Nanobody mutations against a dinitrogenase iron-molybdenum cofactor biosynthesis domain-containing protein

The target is a dinitrogenase iron-molybdenum cofactor biosynthesis domain-containing protein from Nautiliaceae.

Target sequence: MKIAFPTNNKKTIAQHIGLSKGFLIVDTDTNEKIYLENPVMKEVQEKHIKLNGDCGEHGLGTGRVVPPMLKEAGVDAFVGREFGEGMLGNLEYVGIKTIVTDETDIDSFIKNFKI

Starting nanobody, numbered sequentially rather than by an antibody scheme: QVQLVESGGGSVQAGGSLRLSCAASGQTFSILAMGWFRQAPGKEREGVAALNTFPDKTYYADSVKGRFTVSLDNAKNTVYLQMNSLKPEDTALYYCAALRGWGPGTSTRRPRYYWGQGTQVTVSA

Computed backbone of the complex, before any changes:
């Protein structure tokens, strides 16, 4: 099972799931980890875009970009602290399960999830 | 490929109006979102107004709500920004941006961002 986490440091679950620096994908069967850069944030950096909430995010199409990218990478579930309606709907449309957690540490979440 | 060409910029006094246009050409059938961004000298580029091409939803920066209106003419592949009650603070280079995503008959695996060259808007007191 491949689980994706939004992360800014590859260790903790980012609060803003669509504007994290990237996504850590963990295969729970093999413990292999893959890191994908967030193409939205790459564009933000290249164009020096101010992160100012709704219009910046929606103007870059975060909720339309991230779910298909994760599906192409073989992600089965996406773990976050909260999901906006658009992101949630687009994840479900591509067949990615969403999991809400209060955990902040990725390794701790995986350890508890396997049990 | 998608090309974006902005037009309609210029100089206007405070309280005036301008209408910006952004014509999209090329492989436009898979455009998922279009928007307007602006950049003043010495500042970061910021979102101004955006729309999803389906469903037809619009979004605005708080600083322009009630004054600016974004719209799309699907027949012309052209997005507009109607700017009313202009203020000196609206002075900036205005960019059109488009997100091209997955579409019917394409094998592209990555979304692509396209940007226009920008059109200058100058609002004098």
């Amino acid at each position: 099972m491949k689980i994706a986490f939004p992360t800014n440091n590859k260790k903790t679950i980012a609060q803003h799931i669509g504007l994290s620096k990237g996504f850590l994908i963990v295969d729970t069967d093999t413990n292999e980890k893959i890191y994908l850069e967030n193409p939205v944030m790459k564009e933000v950096q290249e164009k020096h875009i101010k992160l100012n909430g709704d219009c910046g995010e929606h103007g870059l199409g975060t909720g339309r970009v991230v779910p298909p990218m994760l599906k192409e990478a073989g992600v089965d579930a996406f773990v976050g602290r909260e999901f906006g309606e658009g992101m949630l709907g687009n994840l479900e449309y591509v067949g990615i399960k969403t999991i809400v957690t209060d955990e902040t540490d990725i390794d701790s979440f995986i350890k508890n999830f396997k049990i | 490929q998608v090309q974006l060409v902005e037009s309609g910029g210029g100089s206007v006094q405070a309280g005036g109006s301008l209408r910006l246009s952004c014509a999209a050409s090329g492989q436009t059938f898979s455009i998922l979102a279009m928007g307007w961004f602006r950049q003043a000298p010495g500042k970061e580029r910021e979102g101004v107004a955006a729309l999803n091409t389906f469903p037809d939803k619009t979004y605005y920066a708080d600083s322009v709500k009630g004054r600016f209106t974004v719209s799309l003419d699907n027949a012309k592949n052209t997005v507009y920004l109607q700017m009313n009650s202009l203020k000196p603070e609206d002075t900036a280079l205005y960019y059109c941006a488009a997100l091209r995503g997955w579409g019917p008959g394409t094998s592209t695996r990555r979304p692509r961002y396209y940007w226009g060259q920008g059109t200058q808007v100058t609002v004098s007191a």

All structures and outcomes here come from a prediction model and its scoring, with nothing measured in the lab.

The first mutant, F54->L with L99->G, scores far below the starting design. Originally, the backbone of F54 in CDR2 hydrogen-bonds to target R64, and L99 in CDR3 rests against target G61 and V65. The mutant cannot be placed reliably on the target. Glycine removes a hydrophobic side chain and may loosen CDR3, though its effect cannot be separated from that of L54.

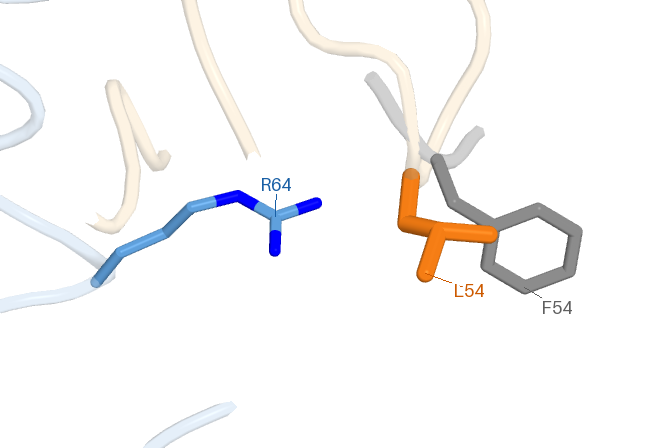
F54->L overlaid on the earlier pose near target R64, with the old side chain gray, the new one orange and target residues blue. Each close-up shows one of several predicted models, with close polar atoms joined by dashes; the text follows the consensus of the predictions, so the two can differ.

Combining N52->D, P111->Y and Y113->A is predicted to weaken binding greatly. In the starting nanobody, N52 touches target R64, P111 touches target V65, and Y113 lies against target E43 and L60, hydrogen-bonding to the L60 backbone. No dependable pose emerges, plausibly because alanine has neither the ring nor the hydroxyl of Y113.

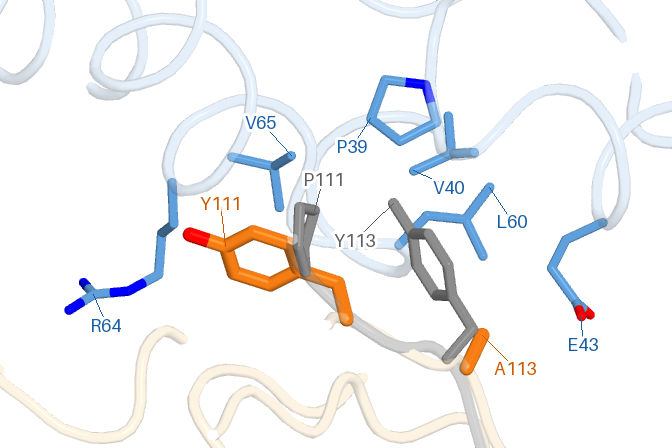
Y113->A and P111->Y, with target P39, E43, L60 and V65.

With N52->Y, Y59->H and R109->N, the nanobody is far inferior by the score. The original residues contact target R64, H58 and E72, respectively. Neutral asparagine cannot keep the salt bridge to E72, and tyrosine may crowd position 52, but the modelled complex is too uncertain to confirm either cause.

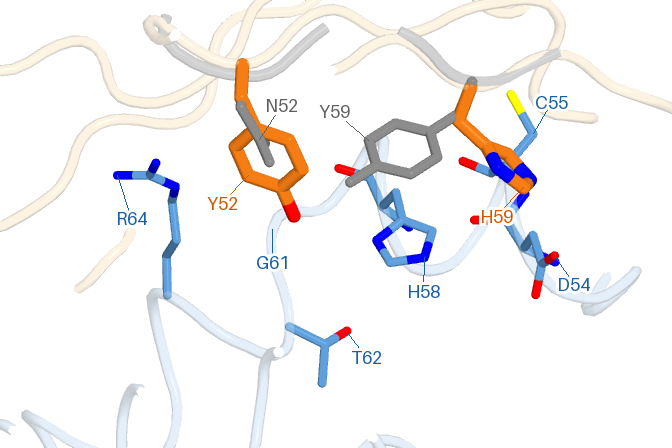
N52->Y and Y59->H overlaid on the earlier pose, near target H58 and R64.

The pair N52->Q and Y59->L is expected to hurt badly, so the starting design stays. Glutamine lengthens the amide beside target R64, and leucine replaces the aromatic ring against target H58. No reliable pose results, which hints that shape matters here even when polarity is roughly preserved.

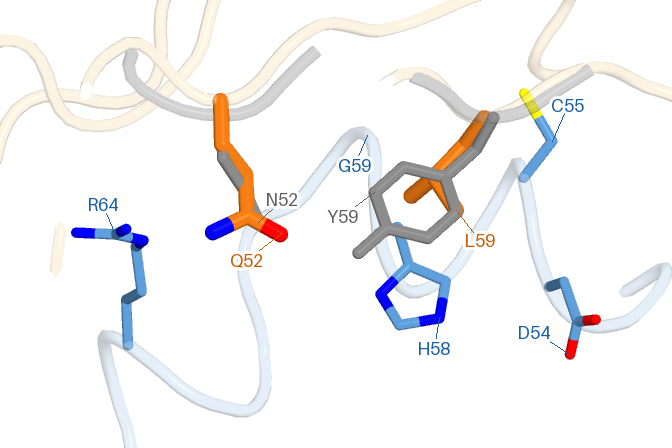
N52->Q and Y59->L overlaid on the earlier pose, near target H58, G59 and R64.

L32->W together with F54->R scores above the starting design. In CDR1, L32 touches only target R64, whereas the broader W32 also reaches target P68. R54 trades the old backbone hydrogen bond for packing against R64 and a hydrogen bond to target N90. Elsewhere, binder T53 gains a hydrogen bond to R64, and binder P111 meets target P39. Wider packing and new polar contacts may both contribute, and both mutations are carried forward.

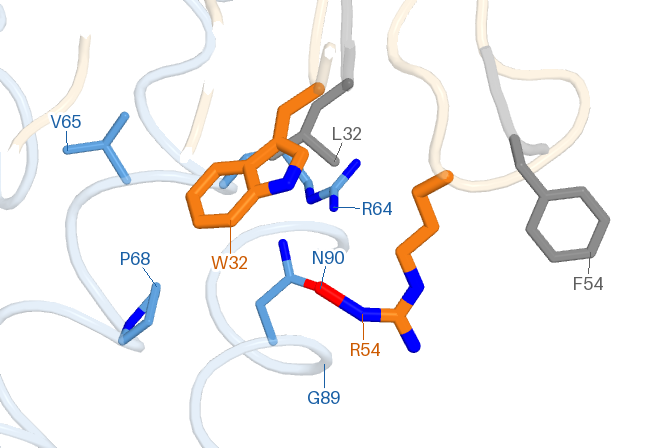
F54->R and L32->W, with target R64, P68 and N90.

Adding T53->S and P111->L is predicted to destabilize the complex severely. T53 hydrogen-bonds to target R64 and P111 sits against target P39 and V65, but their replacements cannot be located with confidence. Serine keeps the hydroxyl without the methyl, and leucine is longer and less rigid than proline, so either could disturb a close fit.

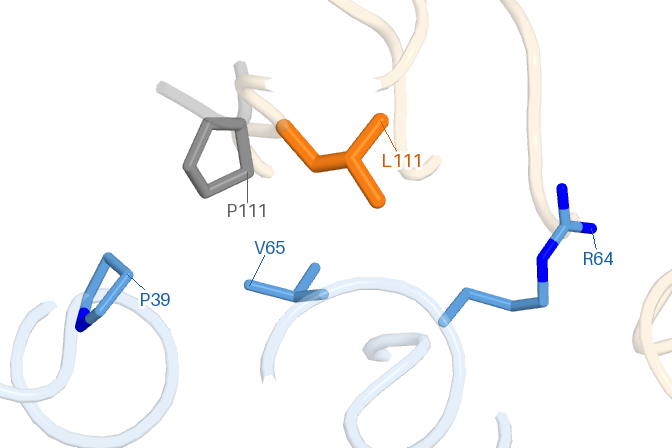
P111->L overlaid on the earlier pose, near target P39, R64 and V65.

The mutant carrying W32->N, T53->S and R54->F scores far below the best design so far. N32 loses target P68, both N32 and S53 only graze target R64, and binder P111 parts from target P39. F54 recovers its backbone hydrogen bond to R64 but lacks the bond to target N90. The thinner coverage around R64 probably explains the drop.

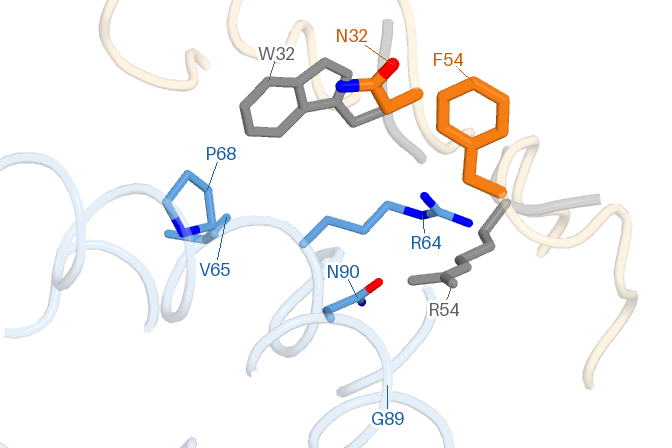
R54->F and W32->N, with target R64, P68 and N90.

R54->F with Y113->D is predicted to weaken binding sharply, and gives no trustworthy pose. The phenylalanine side chain cannot replace the hydrogen bond from R54 to target N90. Aspartate removes the ring lying against target E43 and L60, and its negative charge may repel E43.

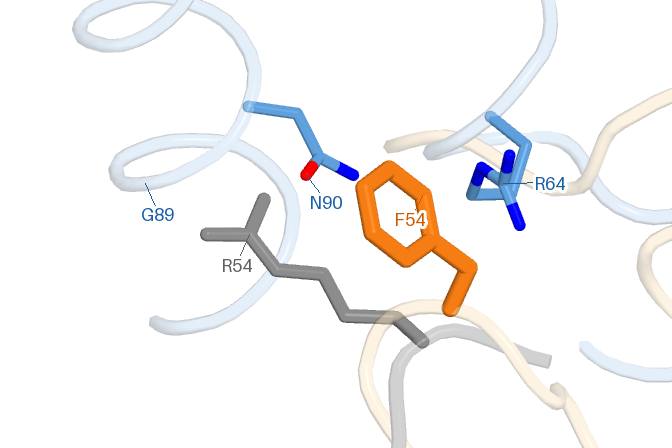
R54->F overlaid on the earlier pose, near target R64, G89 and N90.

The combination of R54->Q, R109->K and P111->V is superior by the score. Q54 still lies against target R64 and now hydrogen-bonds to it, while its backbone bonds to target N90. Binder T53 adds a backbone hydrogen bond to R64. K109 preserves the salt bridge with target E72, and V111 the contacts with target P39 and V65. A neutral amide beside the positive R64 is a plausible source of the gain, although it is not tested alone. This mutant becomes the best design so far.

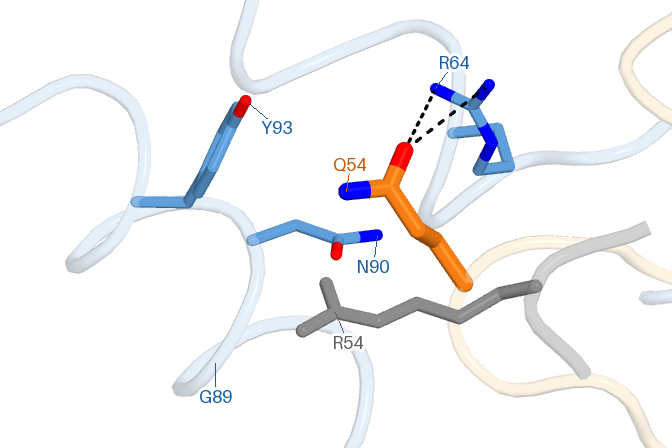
R54->Q, with target R64, N90 and Y93.

Making Q54->R, L99->V and K109->R is expected to hurt. R54 touches target R64 and Y93, but gives up the glutamine's hydrogen bonds and brings like charges together. The shorter V99 only brushes target L60, G61 and V65. R109 still touches target E72, without the salt bridge it forms in earlier designs. Charge repulsion and looser packing are both reasonable explanations.

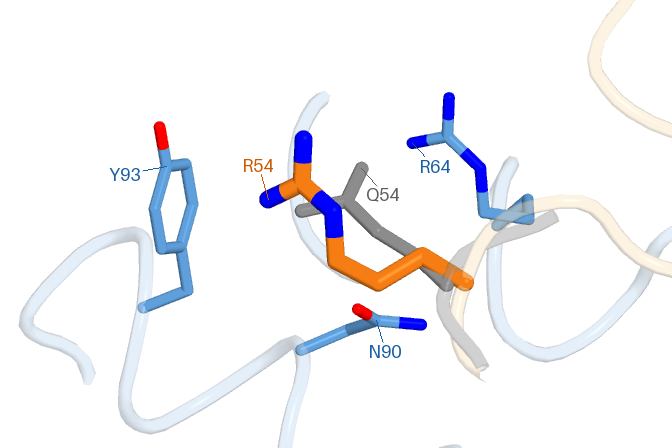
Q54->R, with target R64, N90 and Y93.

A mutant with W32->N, T53->L and V111->G is far inferior by the score, and its position on the target is unresolved. Asparagine and glycine strip away surface that covers target R64, P68, P39 and V65. Leucine also lacks the hydroxyl that T53 offers to R64, so several losses probably add up.

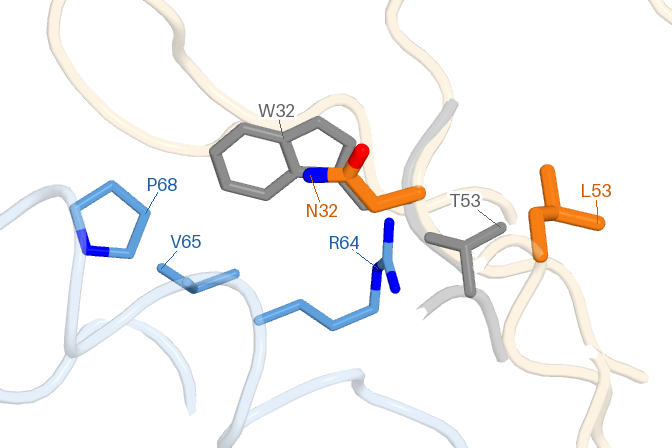
W32->N and T53->L, with target R64, V65 and P68.

Together, W32->Y, T53->Q and W102->H are predicted to destabilize the complex greatly. Y32 keeps target R64 but misses target P68, Q53 hardly reaches R64, and H102 has no lasting contact where W102 meets target P68 and E72. The nanobody shifts, and its Q54 loses the hydrogen bond to R64. The smaller rings may be unable to cover P68 as the tryptophans do.

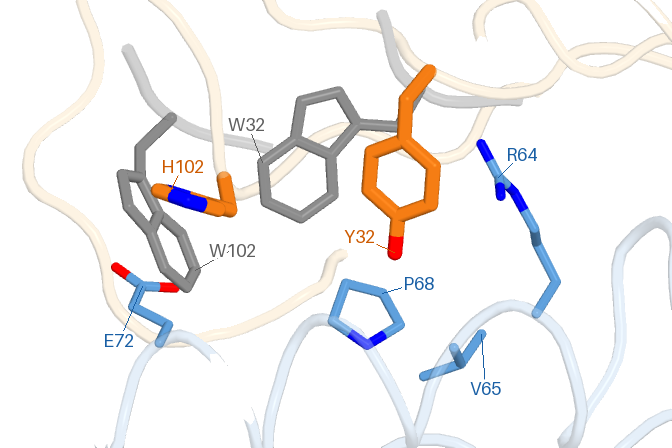
W32->Y and W102->H, with the earlier binder overlaid on the new pose, near target R64, P68 and E72.

The set N52->Y, L99->Y and Y113->F scores far below the best design so far. In that design, N52 rests on target H58 and hydrogen-bonds to its backbone, while L99 fits against target G61 and V65. The mutant has no convincing pose. The new tyrosines may be too bulky, and F113 lacks the hydroxyl to bond with the backbone of target L60.

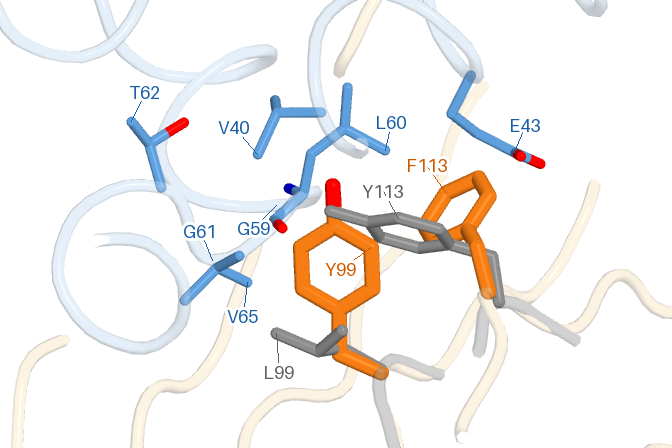
Y113->F and L99->Y overlaid on the earlier pose, near target E43, L60, G61 and V65.

Introducing L99->F, V111->Y and Y113->S is expected to hurt greatly. F99 meets target G59 and L60 in place of G61 and V65. Y111 spreads onto target V40 and E43 and takes over the hydrogen bond to the L60 backbone, while S113 bonds to E43. Binder W102 and R110 gain contacts too, but binder W32, F37 and A50 lose target P68, G59 and H58, respectively. The gains in CDR3 seem to come at the expense of the fit elsewhere.

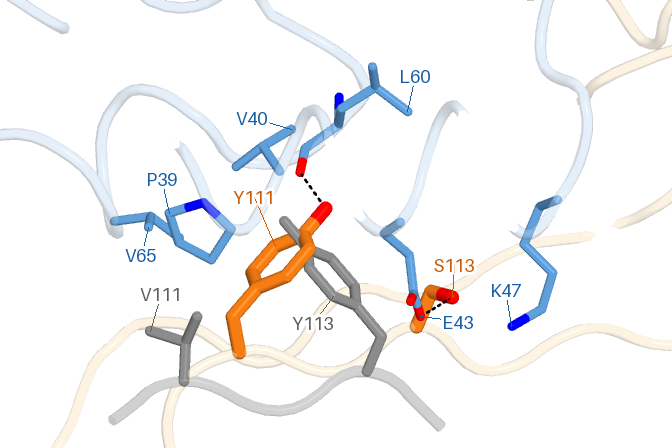
V111->Y and Y113->S, with target P39, V40, E43, L60 and V65.

The mutations N52->G, T53->F and Y59->M are predicted to weaken binding by a wide margin. The old residues hold target H58 and R64, whereas none of the new ones keeps a consistent contact. The nanobody moves, with its W32 leaving target P68 and its F37 leaving target G59 and L60. This suggests that CDR2 helps set the orientation of the whole binder.

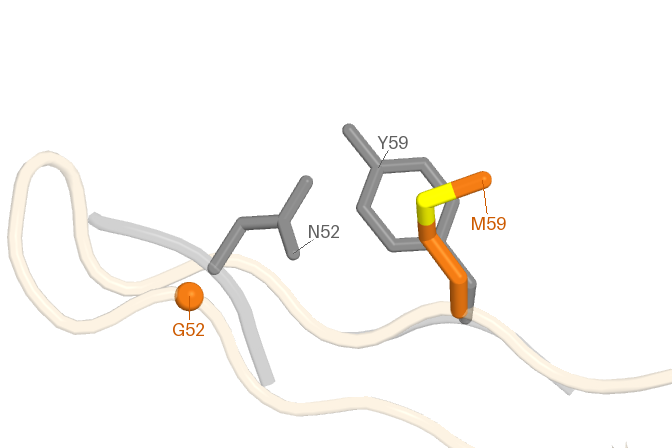
Y59->M and N52->G, with the earlier binder overlaid on the new pose and no target residue near enough to draw.

Pairing T53->L with Y113->R is far inferior by the score. It removes the threonine hydroxyl at target R64 and the tyrosine that packs against target E43 and L60. Arginine could in principle pair with E43, but no reliable pose supports that idea.

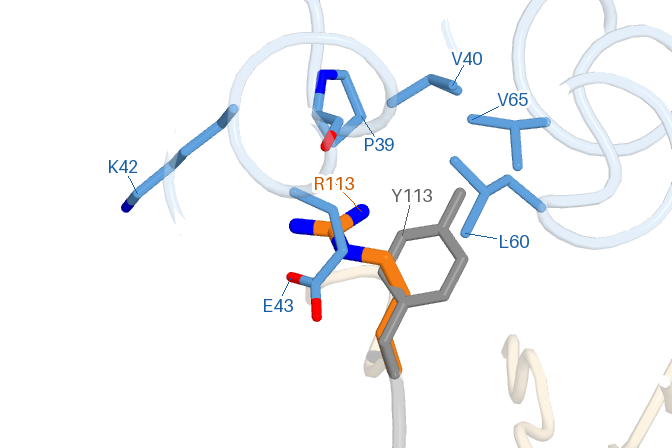
Y113->R overlaid on the earlier pose, near target K42, E43 and L60.

The best design overall carries L32->W, F54->Q, R109->K and P111->V. It scores far above the start, and its interface is predicted with confidence.

Final sequence: QVQLVESGGGSVQAGGSLRLSCAASGQTFSIWAMGWFRQAPGKEREGVAALNTQPDKTYYADSVKGRFTVSLDNAKNTVYLQMNSLKPEDTALYYCAALRGWGPGTSTKRVRYYWGQGTQVTVSA

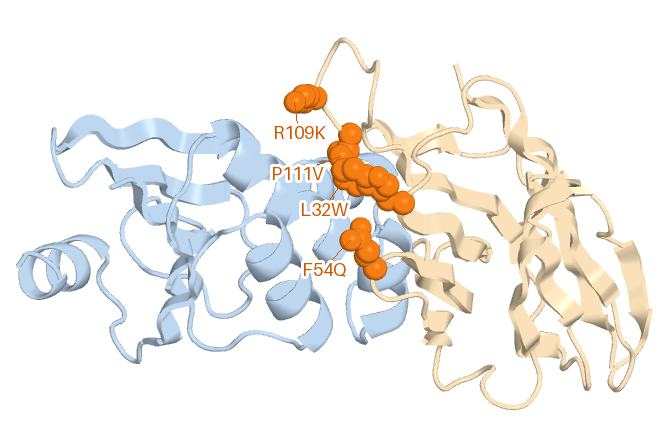
The final complex, with the target pale blue, the nanobody pale orange and side chains that differ from the start as orange spheres.

The predictions favor a binder that surrounds target R64 with a broad ring at position 32 and neutral hydrogen-bonding residues, T53 and Q54. Binder A50, N52 and Y59 hold target H58. In CDR3, they favor medium-sized aliphatic side chains at 99 and 111 against target V65, tryptophan at 102 against target P68, a positive charge at 109 for target E72, and tyrosine at 113 for target E43 and L60. Framework residues F37, E44, R45 and W115 cover much of target K47 to K50, but are never varied.

Because every mutant combines mutations, these preferences are inferences. The predictions argue against shrinking the tryptophans or L99, putting aromatic bulk at 99 or 111, and choosing arginine over glutamine at 54. They most consistently disfavor replacing binder N52, T53 or Y113, since every mutant that does so scores far lower.